# Designing a minibinder for a UBC core domain-containing protein

The target was a UBC core domain-containing protein from Mesangiospermae.

Target sequence: MHFYFFHLVIFIFFCFQTVHEGRIYQLKLFCDKDYPEKPPSVRFHSRINMTCVNHETGLVESKKFGLLANWRREYTMEDILTQLKKEMAASHNRKLVQPPEGTYF

Starting binder: NPQPDGDLFVLGPPKKLRELPDGSLEAELVYVMVADDGARRELTERAVAKPERSPEGRRYRFLQRVQFPDDPRVFPVEIEITLPN

Folding the sequences together gives this model.
């Protein structure tokens, strides 16, 4: 079953109070006609320093993010965002110096 | 002093897409807030966007400001849907 080709841009807000000091992060998720067979493209709009996020573009790099690297058509946008929230809390990300709040890619 | 990791705000897939006689696109937008303890709240909003022409087809942008009851946070939401010509 195929959906019509459409672009979907979602701004997502959540707070991390241990790593990201209660900041709200905005993301863009792009779904083309191959979605859900292929994962959406996921890009941070709010600046963030995370190992899986490209420093110049805000793109969540699929090679560094298991859910996107091993995508299944049953996965949802909530699954992606839930896993990103978990990654933010991970020890290797918790210690990273973060850009100023309210800055964007 | 430990604190919650924070809430997750999620936009569900647009529902009930309908082209109106004037060329606008009507959609039901479903917003979900998932708290740290797993509690969920949903909010559904009916929205209408005017068409814009683009090389890829007809483009519709929904620009919404979402606020759940009793929550002071305002979530700016931008949804872009492109339908082929």
């Amino acid at each position: 079953m195929h959906f019509y080709f459409f672009h979907l841009v979602i701004f997502i807000f959540f707070c991390f109070q241990t790593v990201h000091e209660g900041r709200i992060y905005q993301l863009k998720l792009f779904c083309d006609k191959d979605y859900p067979e292929k994962p959406p493209s996921v890009r941070f709009h709010s600046r963030i320093n995370m190992t899986c996020v490209n420093h110049e573009t805000g793109l969540v790099e699929s090679k560094k993010f298991g859910l996107l690297a091993n995508w299944r058509r049953e996965y949802t946008m909530e699954d992606i965002l839930t896993q990103l929230k978990k990654e933010m809390a991970a020890s290797h990300n918790r210690k990273l110096v973060q850009p100023p709040e309210g800055t964007y890619f | 002093n430990p604190q919650p990791d924070g809430d997750l705000f999620v936009l569900g897939p647009p529902k009930k897409l309908r082209e109106l006689p004037d060329g606008s696109l009507e959609a039901e937008l479903v917003y979900v807030m998932v708290a740290d303890d797993g509690a969920r709240r949903e909010l559904t909003e009916r929205a209408v966007a005017k068409p814009e022409r683009s090389p890829e087809g007809r483009r519709y942008r929904f620009l919404q400001r979402v606020q759940f009851p009793d929550d002071p946070r305002v979530f700016p939401v931008e949804i872009e849907i492109t339908l082929p010509n």

Every structure and every effect on binding described here was predicted by computer, not measured.

## Step 1: D5->W/F75->L/P76->F

Binder D5, in a loop, lay against target F16, while strand residues F75 and P76 rested on target F13. The substitutions were predicted to reduce affinity sharply, and the starting binder remained the working design. No reliable complex emerged, so the loss could not be traced to particular contacts.

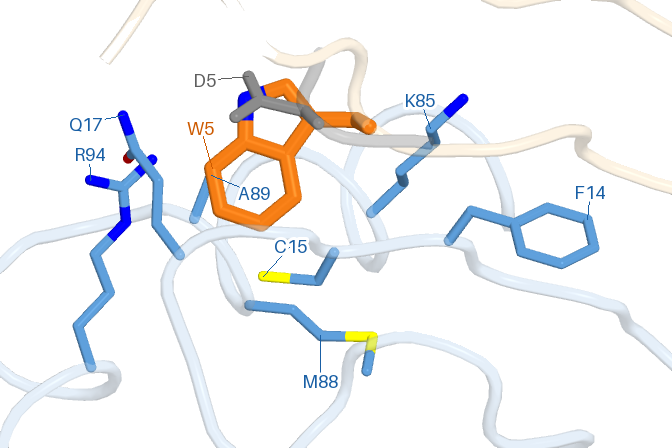
D5->W near target F14, C15, Q17 and K85, with the old side chain gray, the new one orange and target residues blue. These views use one predicted model apiece and draw its polar contacts as dashes; the text goes by what most predictions agree on, which may be fewer bonds.

## Step 2: L8->Y/I81->Y

Binder L8, on the first strand, contacted target F14, L81 and T82; binder I81, on the sixth, contacted target F6. This pair bound more loosely in the prediction and was dropped. Y8 hydrogen-bonded to target E78 and T82, but the binder shifted, with Y81 meeting target L8 in place of binder I79. The bulkier rings may have disturbed the fit.

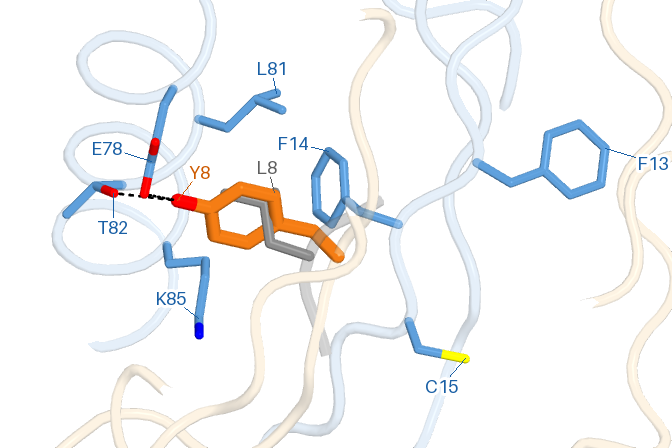
L8->Y beside target F14, E78, L81, T82 and K85.

## Step 3: P13->T/G57->Y

Neither strand residue touched the target consistently. The modeled complex suggested tighter binding, and both mutations entered the working design. The new side chains also lacked steady contacts, but the binder moved: its F9 took over from its L8 against target L81 and T82 and also reached target E78. Proline and glycine often disfavor regular strands, so replacing them may have helped indirectly.

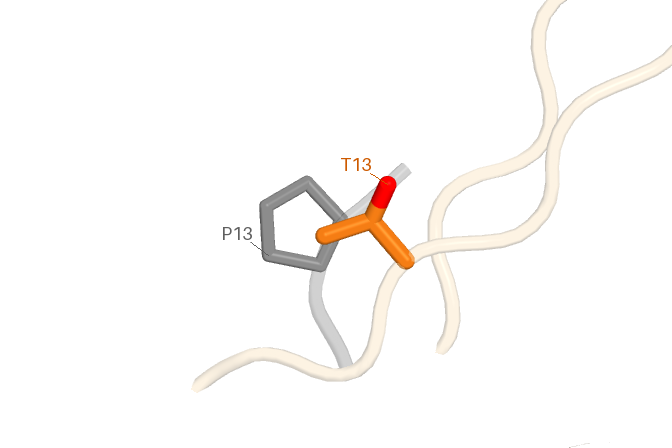
P13->T, with no target residue close enough to be drawn.

## Step 4: L8->I/L11->H/P76->I/I79->V

Binder L11 sat against M77, E78 and L81 of the target helix. Binder L8 and I79 only grazed the target, and P76 had no steady contact. The substitutions greatly reduced predicted affinity and were discarded. The binder could not be placed reliably; polar histidine beside a largely hydrophobic patch was one plausible cause.

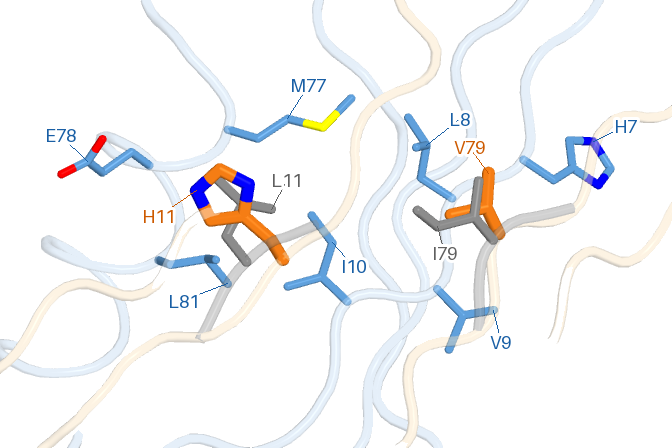
L11->H/I79->V with target L8, I10, M77, E78 and L81.

## Step 5: F9->A/D36->T/I79->E

Binder F9 covered target E78, L81, T82 and K85, loop residue D36 formed a salt bridge with that lysine, and I79 brushed target L8. The variant was predicted to bind far more loosely and was not kept. A9 reached only target L81, and T36 lost the bridge. Closer contact between E79 and target L8 apparently could not offset losing both ring and charge.

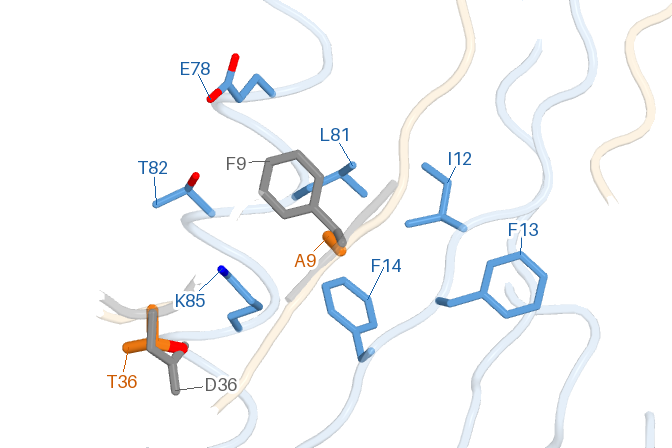
F9->A/D36->T facing target E78, L81, T82 and K85.

## Step 6: L8->Y/L11->P

Binder L8 lightly touched target F13, F14 and K85, while L11 lay on the helix. Modeling suggested much looser binding, so the working design stood. In a different binding arrangement, Y8 met target F16 and K85 and hydrogen-bonded to T82, while P11 left the helix for target I12 and F14. Proline lacks a backbone NH and may have distorted the strand.

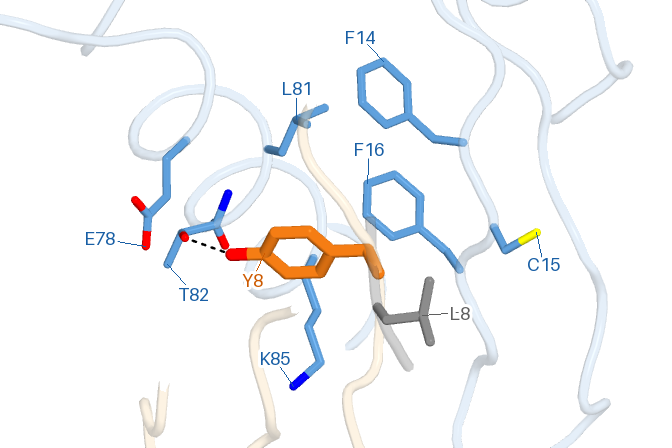
L8->Y among target F14, F16, T82 and K85.

## Step 7: G6->R/F9->T/P14->S

Of these binder residues, only F9 had steady contacts, along the target helix. The substitutions lowered computed affinity substantially and were rejected. T9 kept target L81 and hydrogen-bonded to K85, but the binder shifted and its L11 lost target E78. R6 and S14 found no partners. A small polar group was probably a poor substitute for the ring's broad surface.

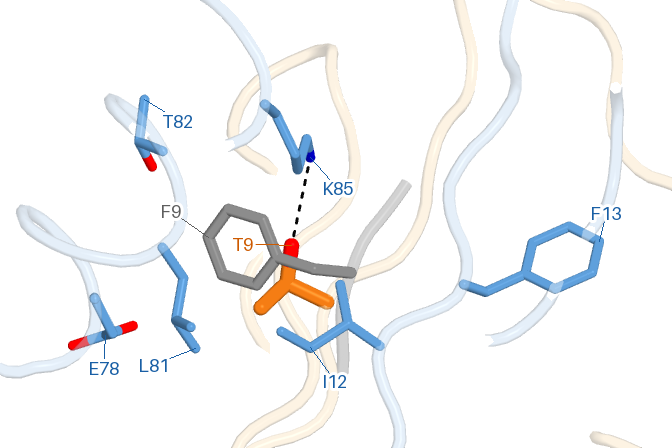
F9->T opposite target E78, L81, T82 and K85.

## Step 8: P4->S/L11->I/D36->P/I79->T

Binder L11 contacted the helix, D36 paired with target K85, I79 skimmed target L8, and P4 had no steady partner. Predicted binding was far looser, and the set was dropped. I11 touched target I12, M77 and L81 but not E78. The salt bridge disappeared, and binder F9 also lost K85 as the complex shifted. Losing hold of this lysine may have mattered as much as reshaping the leucine.

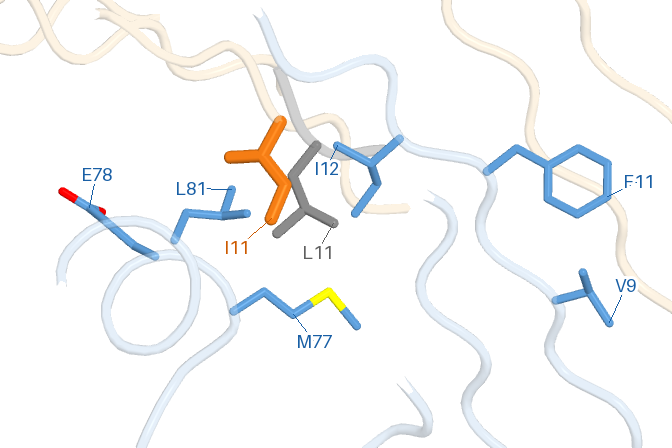
L11->I near target I12, M77, E78 and L81.

## Step 9: D7->E/E80->I/I81->W

Binder D7, in a loop, grazed target F14, C15 and K85; E80 and I81 lay lightly along target F5 to H7. The model suggested looser binding, leaving the working design unchanged. E7 settled against target F14 and K85, while I80 and W81 stayed peripheral. These contacts did not explain the decline.

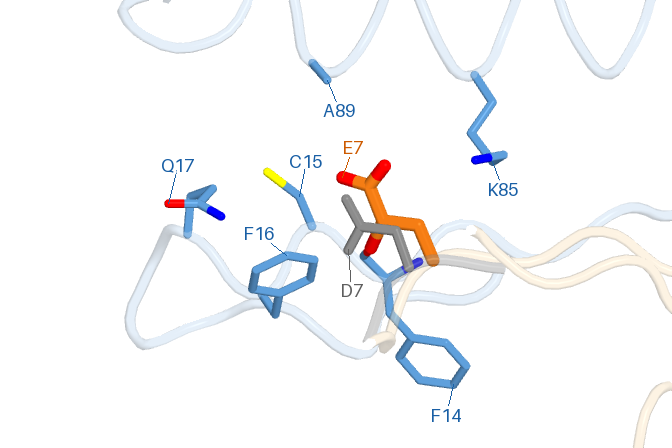
D7->E with target F14, C15 and K85.

## Step 10: F9->I/G12->I/R40->E/T82->Y

Binder F9 lay on the helix, and R40, on the third strand, formed a salt bridge with target E78. Binder G12 had no steady contact, and T82 brushed target Y4 and F5. The substitutions were predicted to cut affinity severely and were discarded. No dependable complex resulted. Ring loss and charge reversal opposite target E78 were both plausible causes.

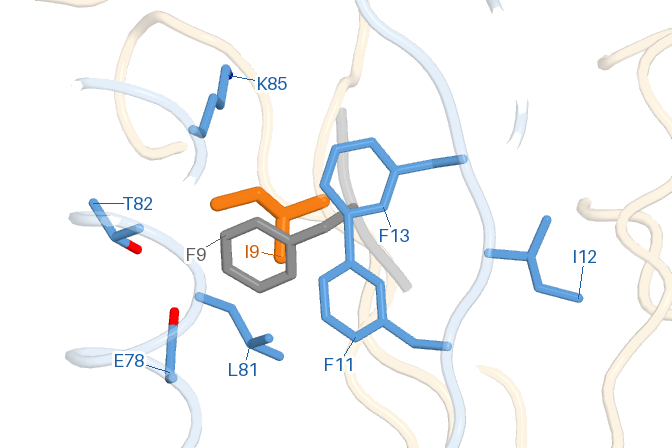
F9->I beside target E78, L81, T82 and K85.

## Step 11: D7->L/E80->M/I81->F

These binder residues made only glancing contacts, D7 around target F14 and the others around target F6. The variant was predicted to bind about as well as the working design and did not replace it. L7 rested on target F14 and F81 on target F5, but binder F9 lost target T82 and K85, and binder L11 lost target E78. Gains at the edges may have balanced losses on the helix.

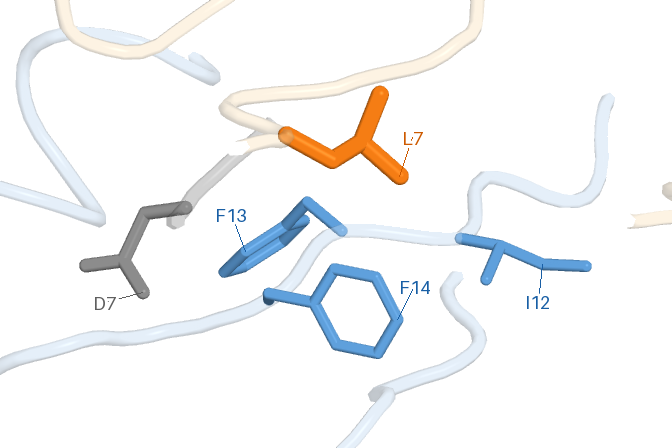
D7->L near target I12, F13 and F14, with the old binder laid onto the new pose.

## Step 12: F9->H/D36->E

Binder F9 spanned target E78 to K85, and D36 paired with K85. Modeling suggested looser binding, and neither mutation was kept. H9 retained target L81 and hydrogen-bonded to K85, while E36 lost steady contact despite keeping its charge. A smaller, polar ring probably covered the helix less well, and the longer acid may have been poorly positioned.

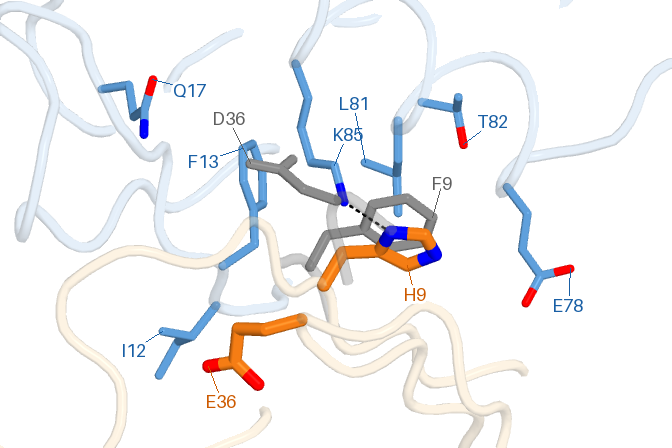
F9->H/D36->E with target E78, L81, T82 and K85.

## Step 13: D7->S/L8->Y/E80->D

Binder D7 and L8 skimmed the region of target F14 and K85, and E80 skimmed target F6 and H7. The substitutions enhanced predicted affinity and were all carried forward. Y8 lay against target Q17 and hydrogen-bonded to it, while S7 and D80 touched only lightly. The binder shifted and gave up some helix contact. Tyrosine had accompanied losses in steps 2 and 6, so any benefit probably depended on the surrounding mutations letting it face Q17.

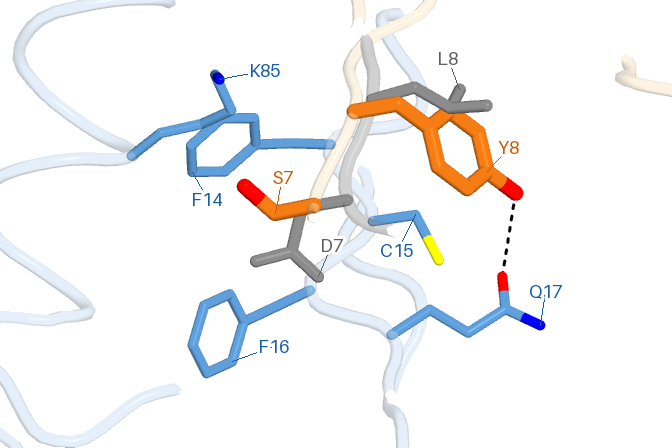
D7->S/L8->Y near target C15, F16, Q17 and K85.

## Step 14: Y8->E/E78->K/I79->L

Binder Y8 engaged target Q17, while binder E78 and I79 grazed target L8 to I10. This variant bound more loosely in the prediction and was set aside. Binder E8, K78 and G6 made backbone hydrogen bonds with target F14, I10 and F16, respectively. However, the Q17 contact and the salt bridge from binder D36 to target K85 vanished, which may have outweighed the added pairing.

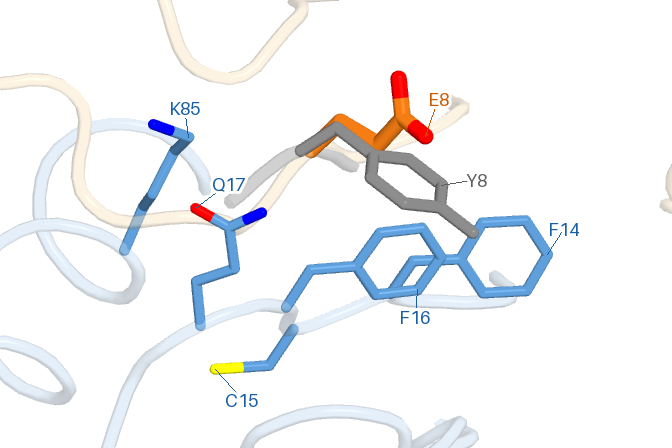
Y8->E alongside target F14, F16 and Q17.

## Step 15: L11->V/V32->F/P76->Q/D80->M

Binder L11 contacted target M77 and L81, and V32, on the second strand, contacted target E78. Binder P76 and D80 touched little or nothing. The modeled complex suggested much looser binding, so the working design stayed. The binder shifted, F32 kept target E78, and V11 retained only L81. Shorter, beta-branched valine perhaps fitted the helix poorly, though no variant tested it alone.

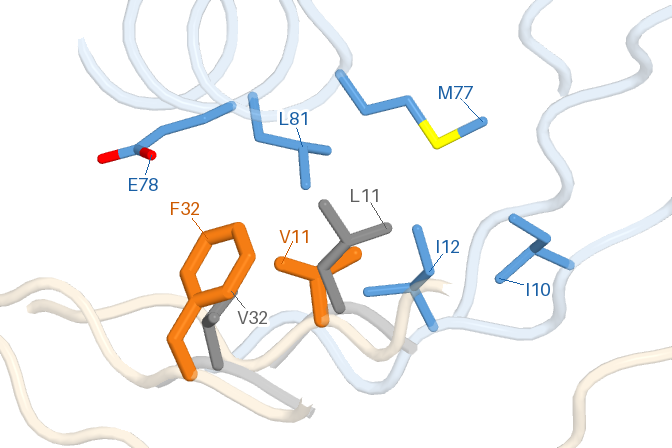
L11->V/V32->F facing target M77, E78 and L81.

## Step 16: N1->Q/S7->D/L17->V/D80->E

Binder N1 and L17 had no steady contacts; S7 brushed target C15 to Q17 and K85, and D80 brushed target H7 and L8. The substitutions raised predicted affinity and gave a new working design, restoring the original residues at positions 7 and 80. D7 lay against target F16 and K85 and hydrogen-bonded to the backbone of Q17. V17 reached target F3, and E80 paired with target V9 through the backbone. Binder L11 regained target E78, and binder I79 met target I10, suggesting that the whole binder had settled into a better fit.

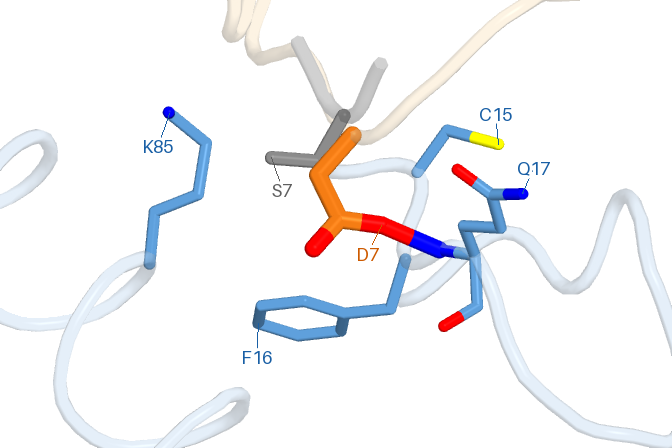
S7->D among target C15, F16, Q17 and K85.

## Step 17: R40->A/V77->I/P84->L

Binder R40 formed a salt bridge with target E78, V77 grazed target F11, and P84 rested on target Y4. Predicted binding was looser, and the mutations were dropped. A40 and L84 had no steady partners, and the shifted binder lost side-chain contacts with target I10 and F11. Removing either the charge pair or the terminal contact could have unsettled it.

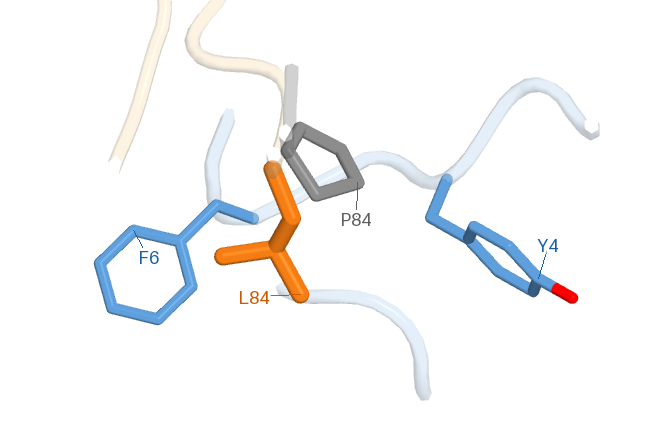
P84->L near target Y4 and F6.

## Step 18: D7->E/T13->A

Binder D7 contacted target F16, K85 and the Q17 backbone, while T13 lay on target I10. The model suggested far looser binding, and neither mutation was retained. E7 gained a salt bridge with target K85 but left F16 and Q17, and A13 met target L8. Binder Y8 lost its backbone bond to target C15, and binder F9 lost target K85. The longer acid or the smaller strand residue may have disturbed strand alignment.

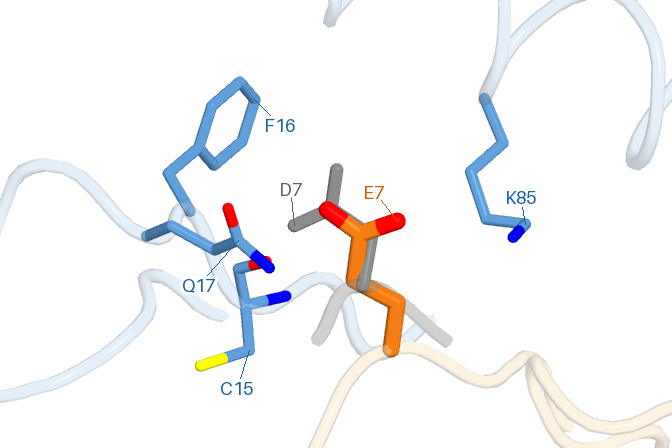
D7->E beside target C15, F16, Q17 and K85.

## The final design

The best design came from step 16. It differed from the start by N1->Q/L8->Y/P13->T/L17->V/G57->Y and was predicted to bind far better, with a confidently modeled interface.

Final binder: QPQPDGDYFVLGTPKKVRELPDGSLEAELVYVMVADDGARRELTERAVAKPERSPEYRRYRFLQRVQFPDDPRVFPVEIEITLPN

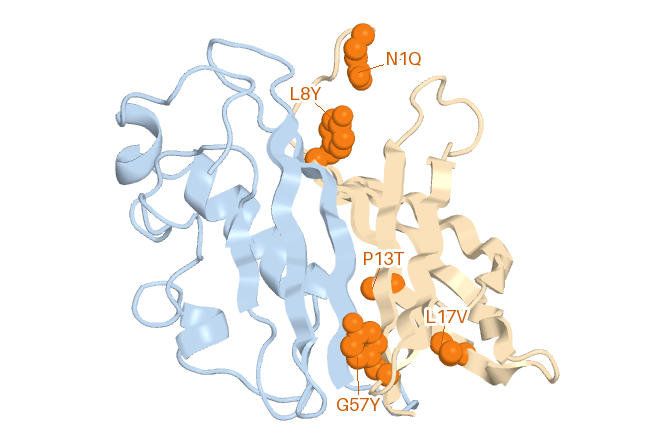
The whole final complex, with the target pale blue, the binder pale orange and side chains that differ from the start shown as orange spheres.

## What the target wanted from a binder

The predictions favored strand pairing combined with coverage of the target helix. Binder Y8 and V10 made backbone hydrogen bonds with target C15 and F13, while binder E78, E80 and T82 paired along target F6 to F11. Threonine at binder position 13 and tyrosine at 57, introduced together, ended up against target I10 and F6. Binder V17, I81, L83 and P84 offered hydrophobic surfaces to target F3, Y4 and F5.

On the helix, the models favored phenylalanine at binder position 9, spanning target E78 to K85, and leucine at 11, against target M77 and L81. Binder D36 and R40 supplied complementary charges for target K85 and E78. Every variant replacing any of these residues lost predicted affinity, although each carried other mutations too.

Binder position 7 was more tolerant: aspartate suited the final arrangement, while both glutamate variants fared worse. The predictions argued against shrinking F9 or making it polar, replacing L11 even with similar side chains, and removing either salt bridge. Extra hydrogen bonds did not make up for such losses.